User: The target is lysozyme from Rhodobacterales, possibly just one domain of it.

Target sequence: MANERQLDRCLASPVEIPVNTKIAMMAWSWNVGVGAACRSTLVRKVNAGDLLGACHELPRWNRAGGRVIRGLSNRRGAERKLCLSGLG

Starting nanobody, numbered sequentially along the chain: QVQLVESGGGVVQPGRSLRLSCAASGSTSNIRIMGWYRQAPGKQRELVASINARDGRTNYADSVKGRFTISRDNSKNTMYLQMNSLKPEDTAVYYCYALVAVRLTPYGRVTDDYWGQGTQVTVSS

Predicted starting complex, target first:
Amino acid sequence: MANERQLDRCLASPVEIPVNTKIAMMAWSWNVGVGAACRSTLVRKVNAGDLLGACHELPRWNRAGGRVIRGLSNRRGAERKLCLSGLG
Amino acid sequence: QVQLVESGGGVVQPGRSLRLSCAASGSTSNIRIMGWYRQAPGKQRELVASINARDGRTNYADSVKGRFTISRDNSKNTMYLQMNSLKPEDTAVYYCYALVAVRLTPYGRVTDDYWGQGTQVTVSS
Repeated sequence: MANERQLDRCLASPVEIPVNTKIAMMAWSWNVGVGAACRSTLVRKVNAGDLLGACHELPRWNRAGGRVIRGLSNRRGAERKLCLSGLG
Repeated sequence: QVQLVESGGGVVQPGRSLRLSCAASGSTSNIRIMGWYRQAPGKQRELVASINARDGRTNYADSVKGRFTISRDNSKNTMYLQMNSLKPEDTAVYYCYALVAVRLTPYGRVTDDYWGQGTQVTVSS
């Protein structure tokens, strides 16, 4: 709820964001921090109306301390599937 | 299952045009979105253009707006990318992409995505 409102302040999508897509984006933003999320290419793509491209940004968010982390990669994969499931 | 086959790639001079085709076969009635991605050497794969299979709505990367046009022939299950005014920066492997609703369960829609093999586009003088 509070995280949704913070992410919503930086979202200016010209298209309606489907529920599953929004849930995936909120879960991602919770995990990486809303500040970083709002500065992301993912949010930039949402605001350009490119929800498909935004969903495909999620796998890029799999690093900590400069290293790819398997647990983050797995989480991003699940978030990507949920994100995509709302589209079309 | 959906299979995607690209064609139309090649080597061209800057300012020229190419038309890519992507033929979809298999369980194509459940395709929700089709699109083109590209990956240049040393870069991440990026969305170039997409088309909603149901309403025909399109979307484009800023770098190709005004130069590239995506379209779909529903009767042939074929998607096209018309690439005009090509620049060296457009050099990449271009991949066809489809988002498919593969199953509806009591718990929701299950989707999957499919990729073509890629076709090389090289823009050089």

Advisor: All structures and outcomes here come from computation, so better or worse binding is a prediction, never a measurement.

User: What happens to binding in the variant with Ile33Leu, Ser50Arg and Thr111Ile?

Advisor: It likely drops sharply. In the starting binder, Ile33 in CDR1 rests against the target's Leu87 and Gly88, Ser50 in CDR2 grazes its Leu52, and Thr111 in CDR3 meets its Ser85. The variant has no reliable pose, so contacts cannot show which replacement is responsible.

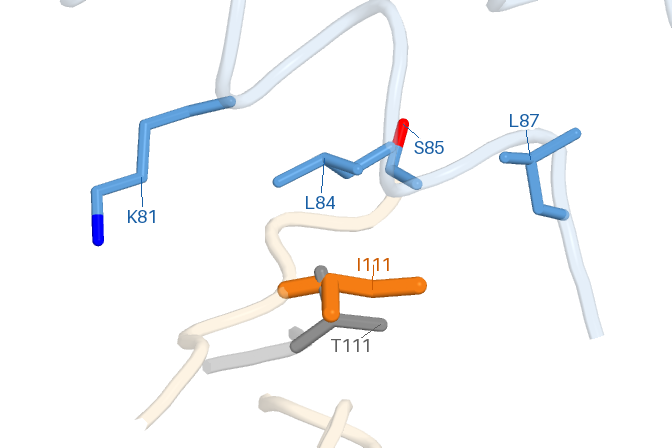
Thr111Ile near the target's Lys81, Leu84, Ser85 and Leu87, with the old side chain gray, the new one orange and target residues blue. Here and below, any dashes link polar atoms that lie close in one sampled model; some don't hold up in repeat predictions, and the text doesn't count them.

User: What do Ile33Ala and Thr111Lys do to the strength of the complex?

Advisor: They are predicted to weaken it greatly, leaving no dependable pose. Alanine may be too short to reach the target's Leu87, or a long, charged lysine may fit poorly by its Ser85. The starting design remains the current lead.

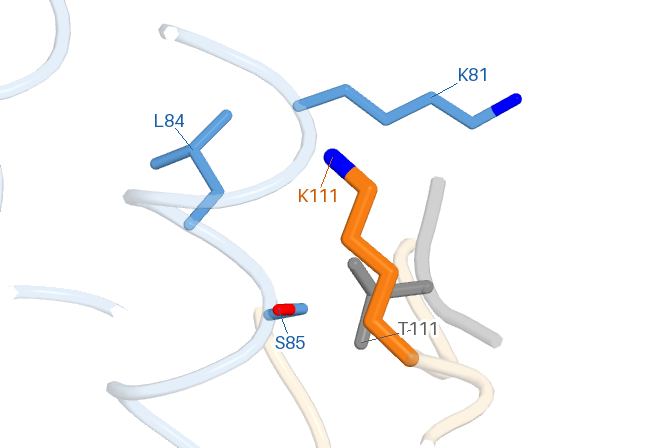
Thr111Lys beside the target's Lys81, Leu84 and Ser85.

User: After Asp113Glu, does the binder attach better than before?

Advisor: Yes, it is predicted to attach better. Asp113 in CDR3 forms a salt bridge with the target's Arg80. Glutamate keeps it, hydrogen-bonds to the target's His56 and lies against its Leu84, although the binder's Tyr97 loses its own bond to His56. The same charge with a longer reach seems to suit this helical surface. This variant becomes the current lead.

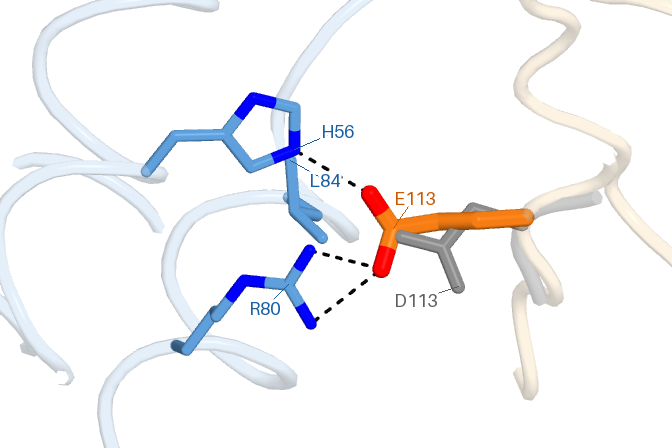
Asp113Glu with the target's His56, Arg80 and Leu84.

User: Is this binder improved by Ile33Tyr and Arg109Trp?

Advisor: It appears so in the predictions, and both are carried forward. Tyr33 trades contact with the target's Gly88 for Leu52 while keeping Leu87, a plausible fit of an aromatic ring against leucines. In CDR3, Trp109 lies against the target's Gly88, giving up arginine's hydrogen bond to the Ser85 backbone.

Among other shifts, the binder's Asp62 gains a salt bridge with the target's Arg44, and Tyr97 regains its bond to His56. Neither replacement can take the credit alone.

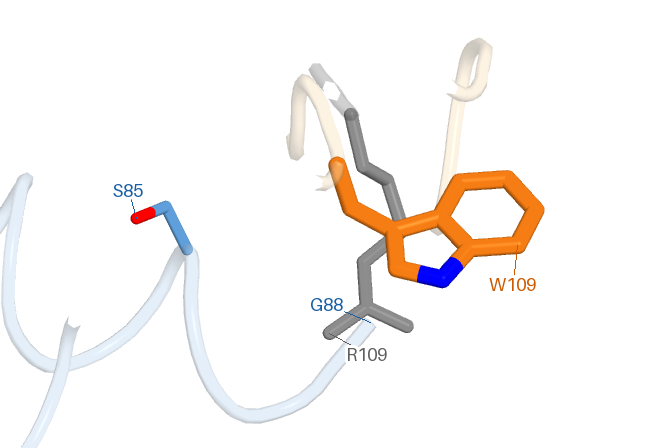
Arg109Trp by the target's Ser85 and Gly88, with the old binder laid onto the new pose.

User: Would Tyr33Gly, Tyr97Thr and Tyr107Asp be a gain or a loss for binding?

Advisor: A large predicted loss, with no trustworthy pose. The replacements remove the Tyr33 ring from the target's Leu52 and Leu87, and the Tyr97 ring from its Leu52 and His56. They also alter CDR3's Tyr107, whose backbone bonds to the target's Asn20. Stripping so much aromatic surface probably contributes.

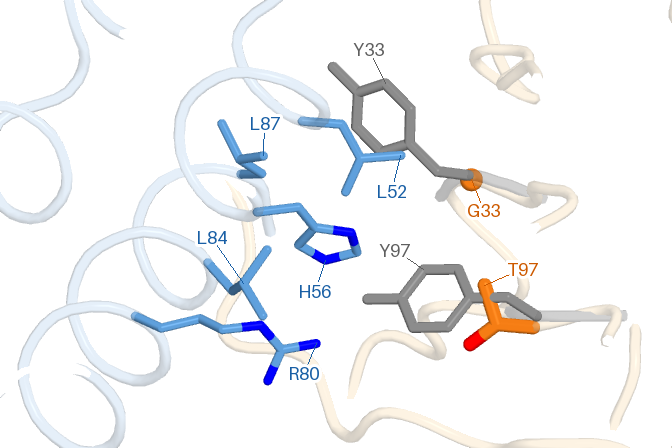
Tyr97Thr and Tyr33Gly laid onto the earlier pose, with the target's Leu52, His56, Arg80, Leu84 and Leu87.

User: What happens to binding with Arg32Ala, Tyr33Ala and Tyr107Pro?

Advisor: It likely falls steeply, and the binder sits differently. The CDR1 alanines only brush the target's Val19 and Ile23, replacing Arg32's hold on Gly88 and Tyr33's on the leucines. Pro107 loses the backbone bond to the target's Asn20. Proline lacks a backbone NH and restricts loop shape, which may add to the loss.

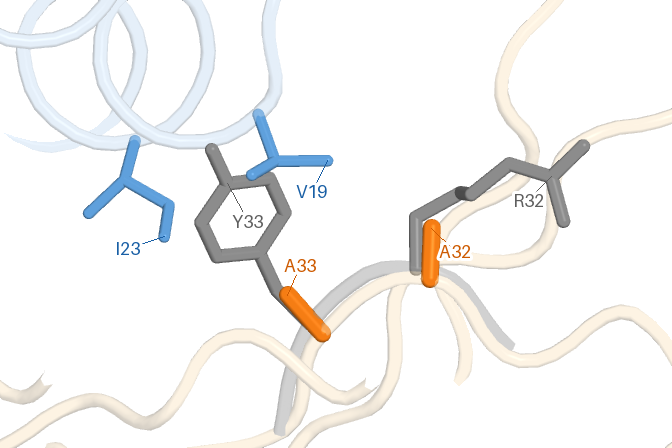
Tyr33Ala and Arg32Ala near the target's Val19 and Ile23, with the old binder laid onto the new pose.

User: What do Ala101Pro and Gly108Val do to the complex?

Advisor: They weaken it greatly, as modelled. Pro101 still meets the target's Gly88, but Val108 loses glycine's faint contact with Asn20. The binder's Arg32 and Trp109 leave Gly88, and Tyr107 releases Asn20. A new salt bridge from Glu113 to the target's Lys81 does not compensate. Both replacements restrict the backbone, so they may distort CDR3.

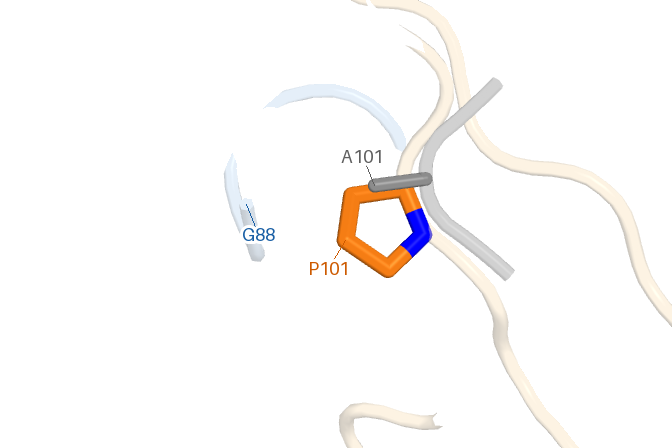
Ala101Pro next to the target's Gly88.

User: After Arg57Asn, Asn59His and Thr111Asn, does the binder attach better?

Advisor: Yes, it is expected to, and this becomes the current lead. In CDR2, position 57 has no stable contact either way, while His59 adds the target's Gly49 to the existing Asp50 contact. Asn111 turns threonine's glancing contacts into a hydrogen bond with the target's Leu84 backbone.

The binder's Trp109 also gains a backbone-to-backbone bond with the target's Ser85, while Leu99 leaves Leu87. Firmer bonding along this helix end may explain the gain, but no replacement is isolated.

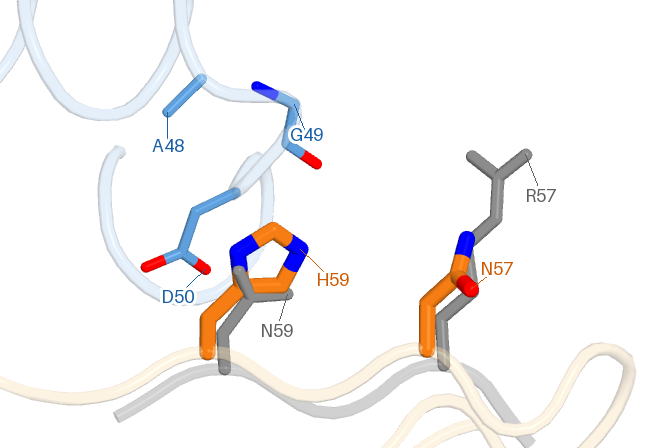
Asn59His and Arg57Asn with the target's Ala48, Gly49 and Asp50.

User: Is the binder improved by Arg32Lys and Glu113Ile?

Advisor: It appears not; predicted binding worsens greatly and the pose becomes uncertain. Lysine keeps the charge of Arg32, which touches the target's Gly88, but isoleucine cannot form Glu113's salt bridge with Arg80. That is the likelier cause, though the effects are not separated.

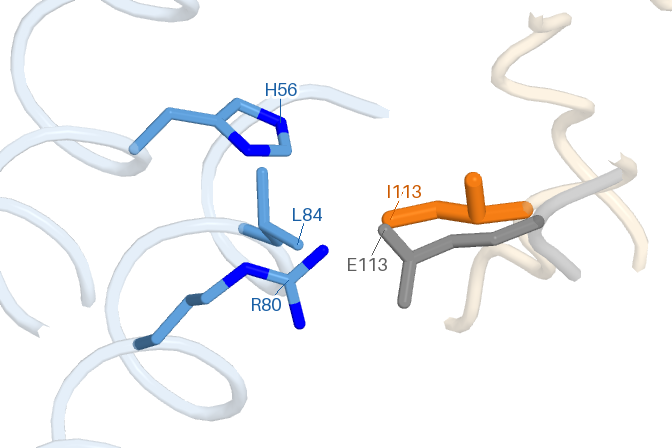
Glu113Ile laid onto the earlier pose, with the target's His56, Arg80 and Leu84.

User: Would Tyr33Trp be a gain or a loss?

Advisor: A predicted loss. Tryptophan meets the same target residues, Leu52 and Leu87, and the binder's Ser50 even gains a hydrogen bond to the target's Asp50. The contacts do not explain the decline, so tyrosine stays.

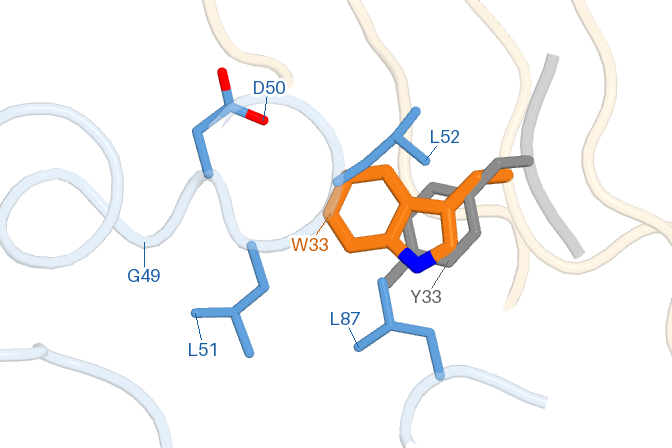
Tyr33Trp with the target's Gly49, Asp50, Leu51, Leu52 and Leu87.

User: What happens to binding with Tyr97Arg and Tyr107Arg?

Advisor: It likely goes far down, and no credible pose emerges. Tyr97 covers the target's Leu52 and His56 and hydrogen-bonds to the latter, while Tyr107 reaches Asn20 through its backbone. Arginine at 97 would put a positive charge by a leucine and near the target's Arg80, plausibly a poor match.

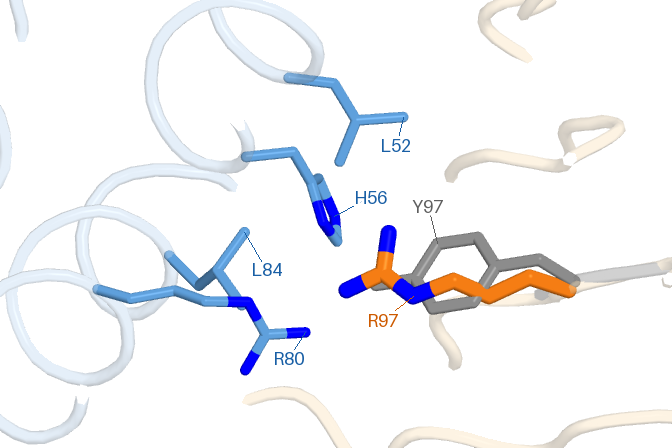
Tyr97Arg laid onto the earlier pose, with the target's Leu52, His56, Arg80 and Leu84.

User: What do Arg54Gln, Trp109Tyr and Glu113Gln do to the complex?

Advisor: They are computed to weaken it severely, with no settled pose. Arg54 in CDR2 only skims the target's Gly88, whereas Trp109 covers Ser85 and Gly88. Glutamine has glutamate's shape without the charge that pairs with the target's Arg80. Losing that charge or shrinking the ring could each matter.

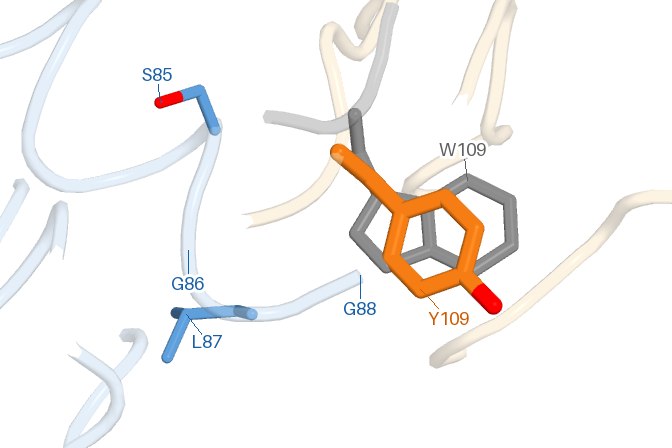
Trp109Tyr beside the target's Ser85, Gly86, Leu87 and Gly88.

User: After Gly108Ala, does the binder attach better?

Advisor: No, it is predicted to attach less well. Alanine loses glycine's light contacts with the target's Asn20 and Ser85. Its neighbors Tyr107 and Trp109 lose their backbone bonds to those residues, and Ala101 leaves the target's Gly88. The binder's Leu99 and Asn111 pick up the target's Leu87, apparently not enough. Together with the earlier valine, this suggests that CDR3 needs glycine's flexibility here.

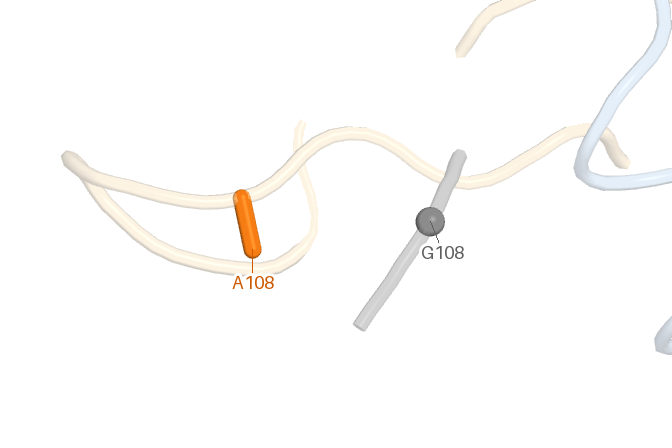
Gly108Ala, with the old binder laid onto the new pose and no target residue close enough to draw.

User: Is the binder improved by His59Tyr?

Advisor: It appears not; modelled binding worsens. Tyrosine keeps contact with the target's Asp50 but loses Gly49, even as the binder's Glu113 regains a bond to His56. Histidine's smaller ring may fit this target loop more closely, and it stays.

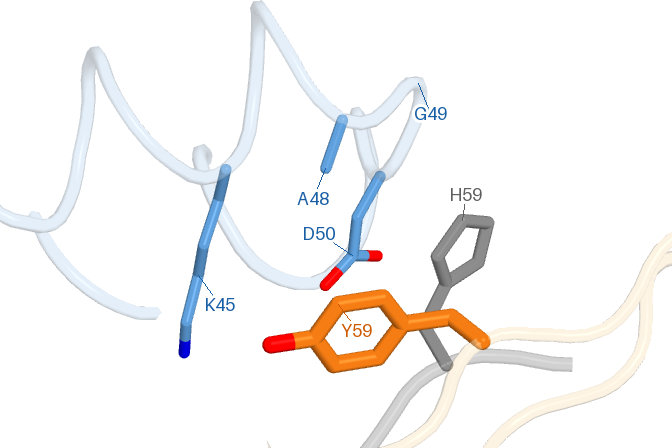
His59Tyr with the target's Lys45, Ala48, Gly49 and Asp50.

User: Would Tyr33Ser and Tyr107Val be a gain or a loss?

Advisor: A large predicted loss. Val107 preserves the backbone bond to the target's Asn20, but Ser33 scarcely reaches Leu52 and loses Leu87. That points toward the missing ring at 33, without clearing valine.

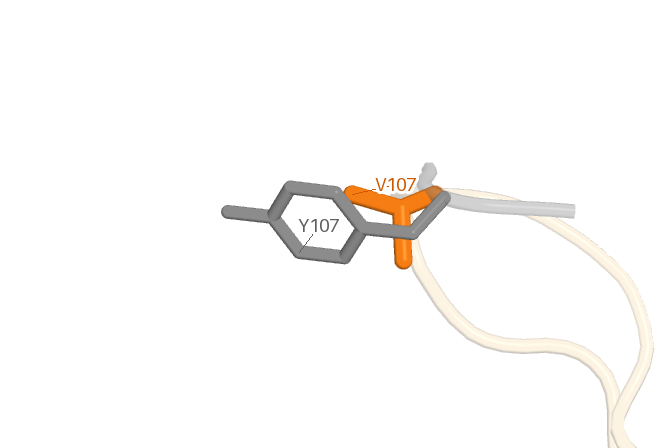
Tyr107Val, with no target residue close enough to draw.

User: What happens to binding with Ala101Arg and Glu113Arg?

Advisor: It likely plunges, with no reliable pose. A bulky arginine replaces the small alanine against the target's Gly88, and another faces its Arg80 where the salt bridge was. Crowding and charge repulsion are both plausible causes.

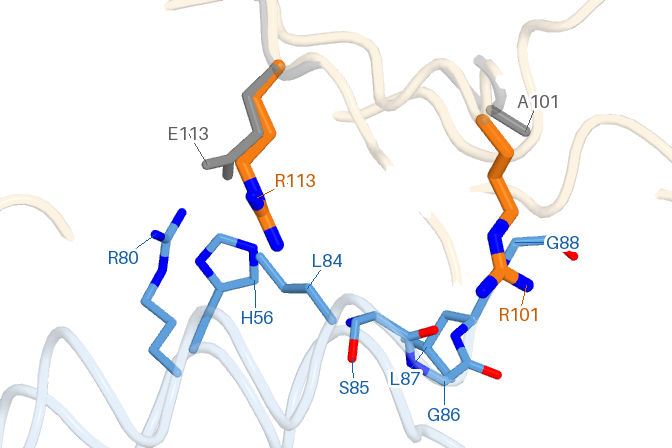
Glu113Arg and Ala101Arg laid onto the earlier pose, with the target's His56, Arg80 and Leu84 through Gly88.

User: Which design is best overall?

Advisor: The current lead, carrying Ile33Tyr, Arg57Asn, Asn59His, Arg109Trp, Thr111Asn and Asp113Glu. It is predicted to bind far better than the start, with moderate confidence in its interface.

Its sequence: QVQLVESGGGVVQPGRSLRLSCAASGSTSNIRYMGWYRQAPGKQRELVASINARDGNTHYADSVKGRFTISRDNSKNTMYLQMNSLKPEDTAVYYCYALVAVRLTPYGWVNDEYWGQGTQVTVSS

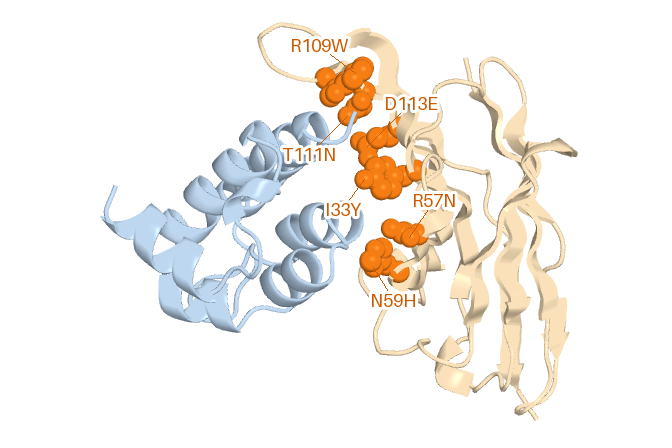
The whole final complex, with the target pale blue, the binder pale orange and side chains that differ from the start as orange spheres.

User: What does this target want from a binder?

Advisor: The predictions favor aromatic cover for the target's Leu52, His56 and Leu87, supplied by the binder's Tyr33, Tyr37 and Tyr97. They favor acids facing its arginines: Glu113, in preference to aspartate, at Arg80, and Asp62 at Arg44. The binder's His59 suits the target's Gly49 and Asp50.

Along the target's Leu84 to Gly88, the favored design uses Trp109 and Asn111 for backbone hydrogen bonds, with Arg32 and a small Ala101 against Gly88. Gly108 seems to let the binder's Tyr107 backbone reach the target's Asn20.

The predictions disfavor tryptophan at binder position 33, tyrosine at 59 and alanine at 108. They also argue against small residues at 33, losing the ring at 97 and removing the negative charge at 113, although those warnings rest on combined replacements.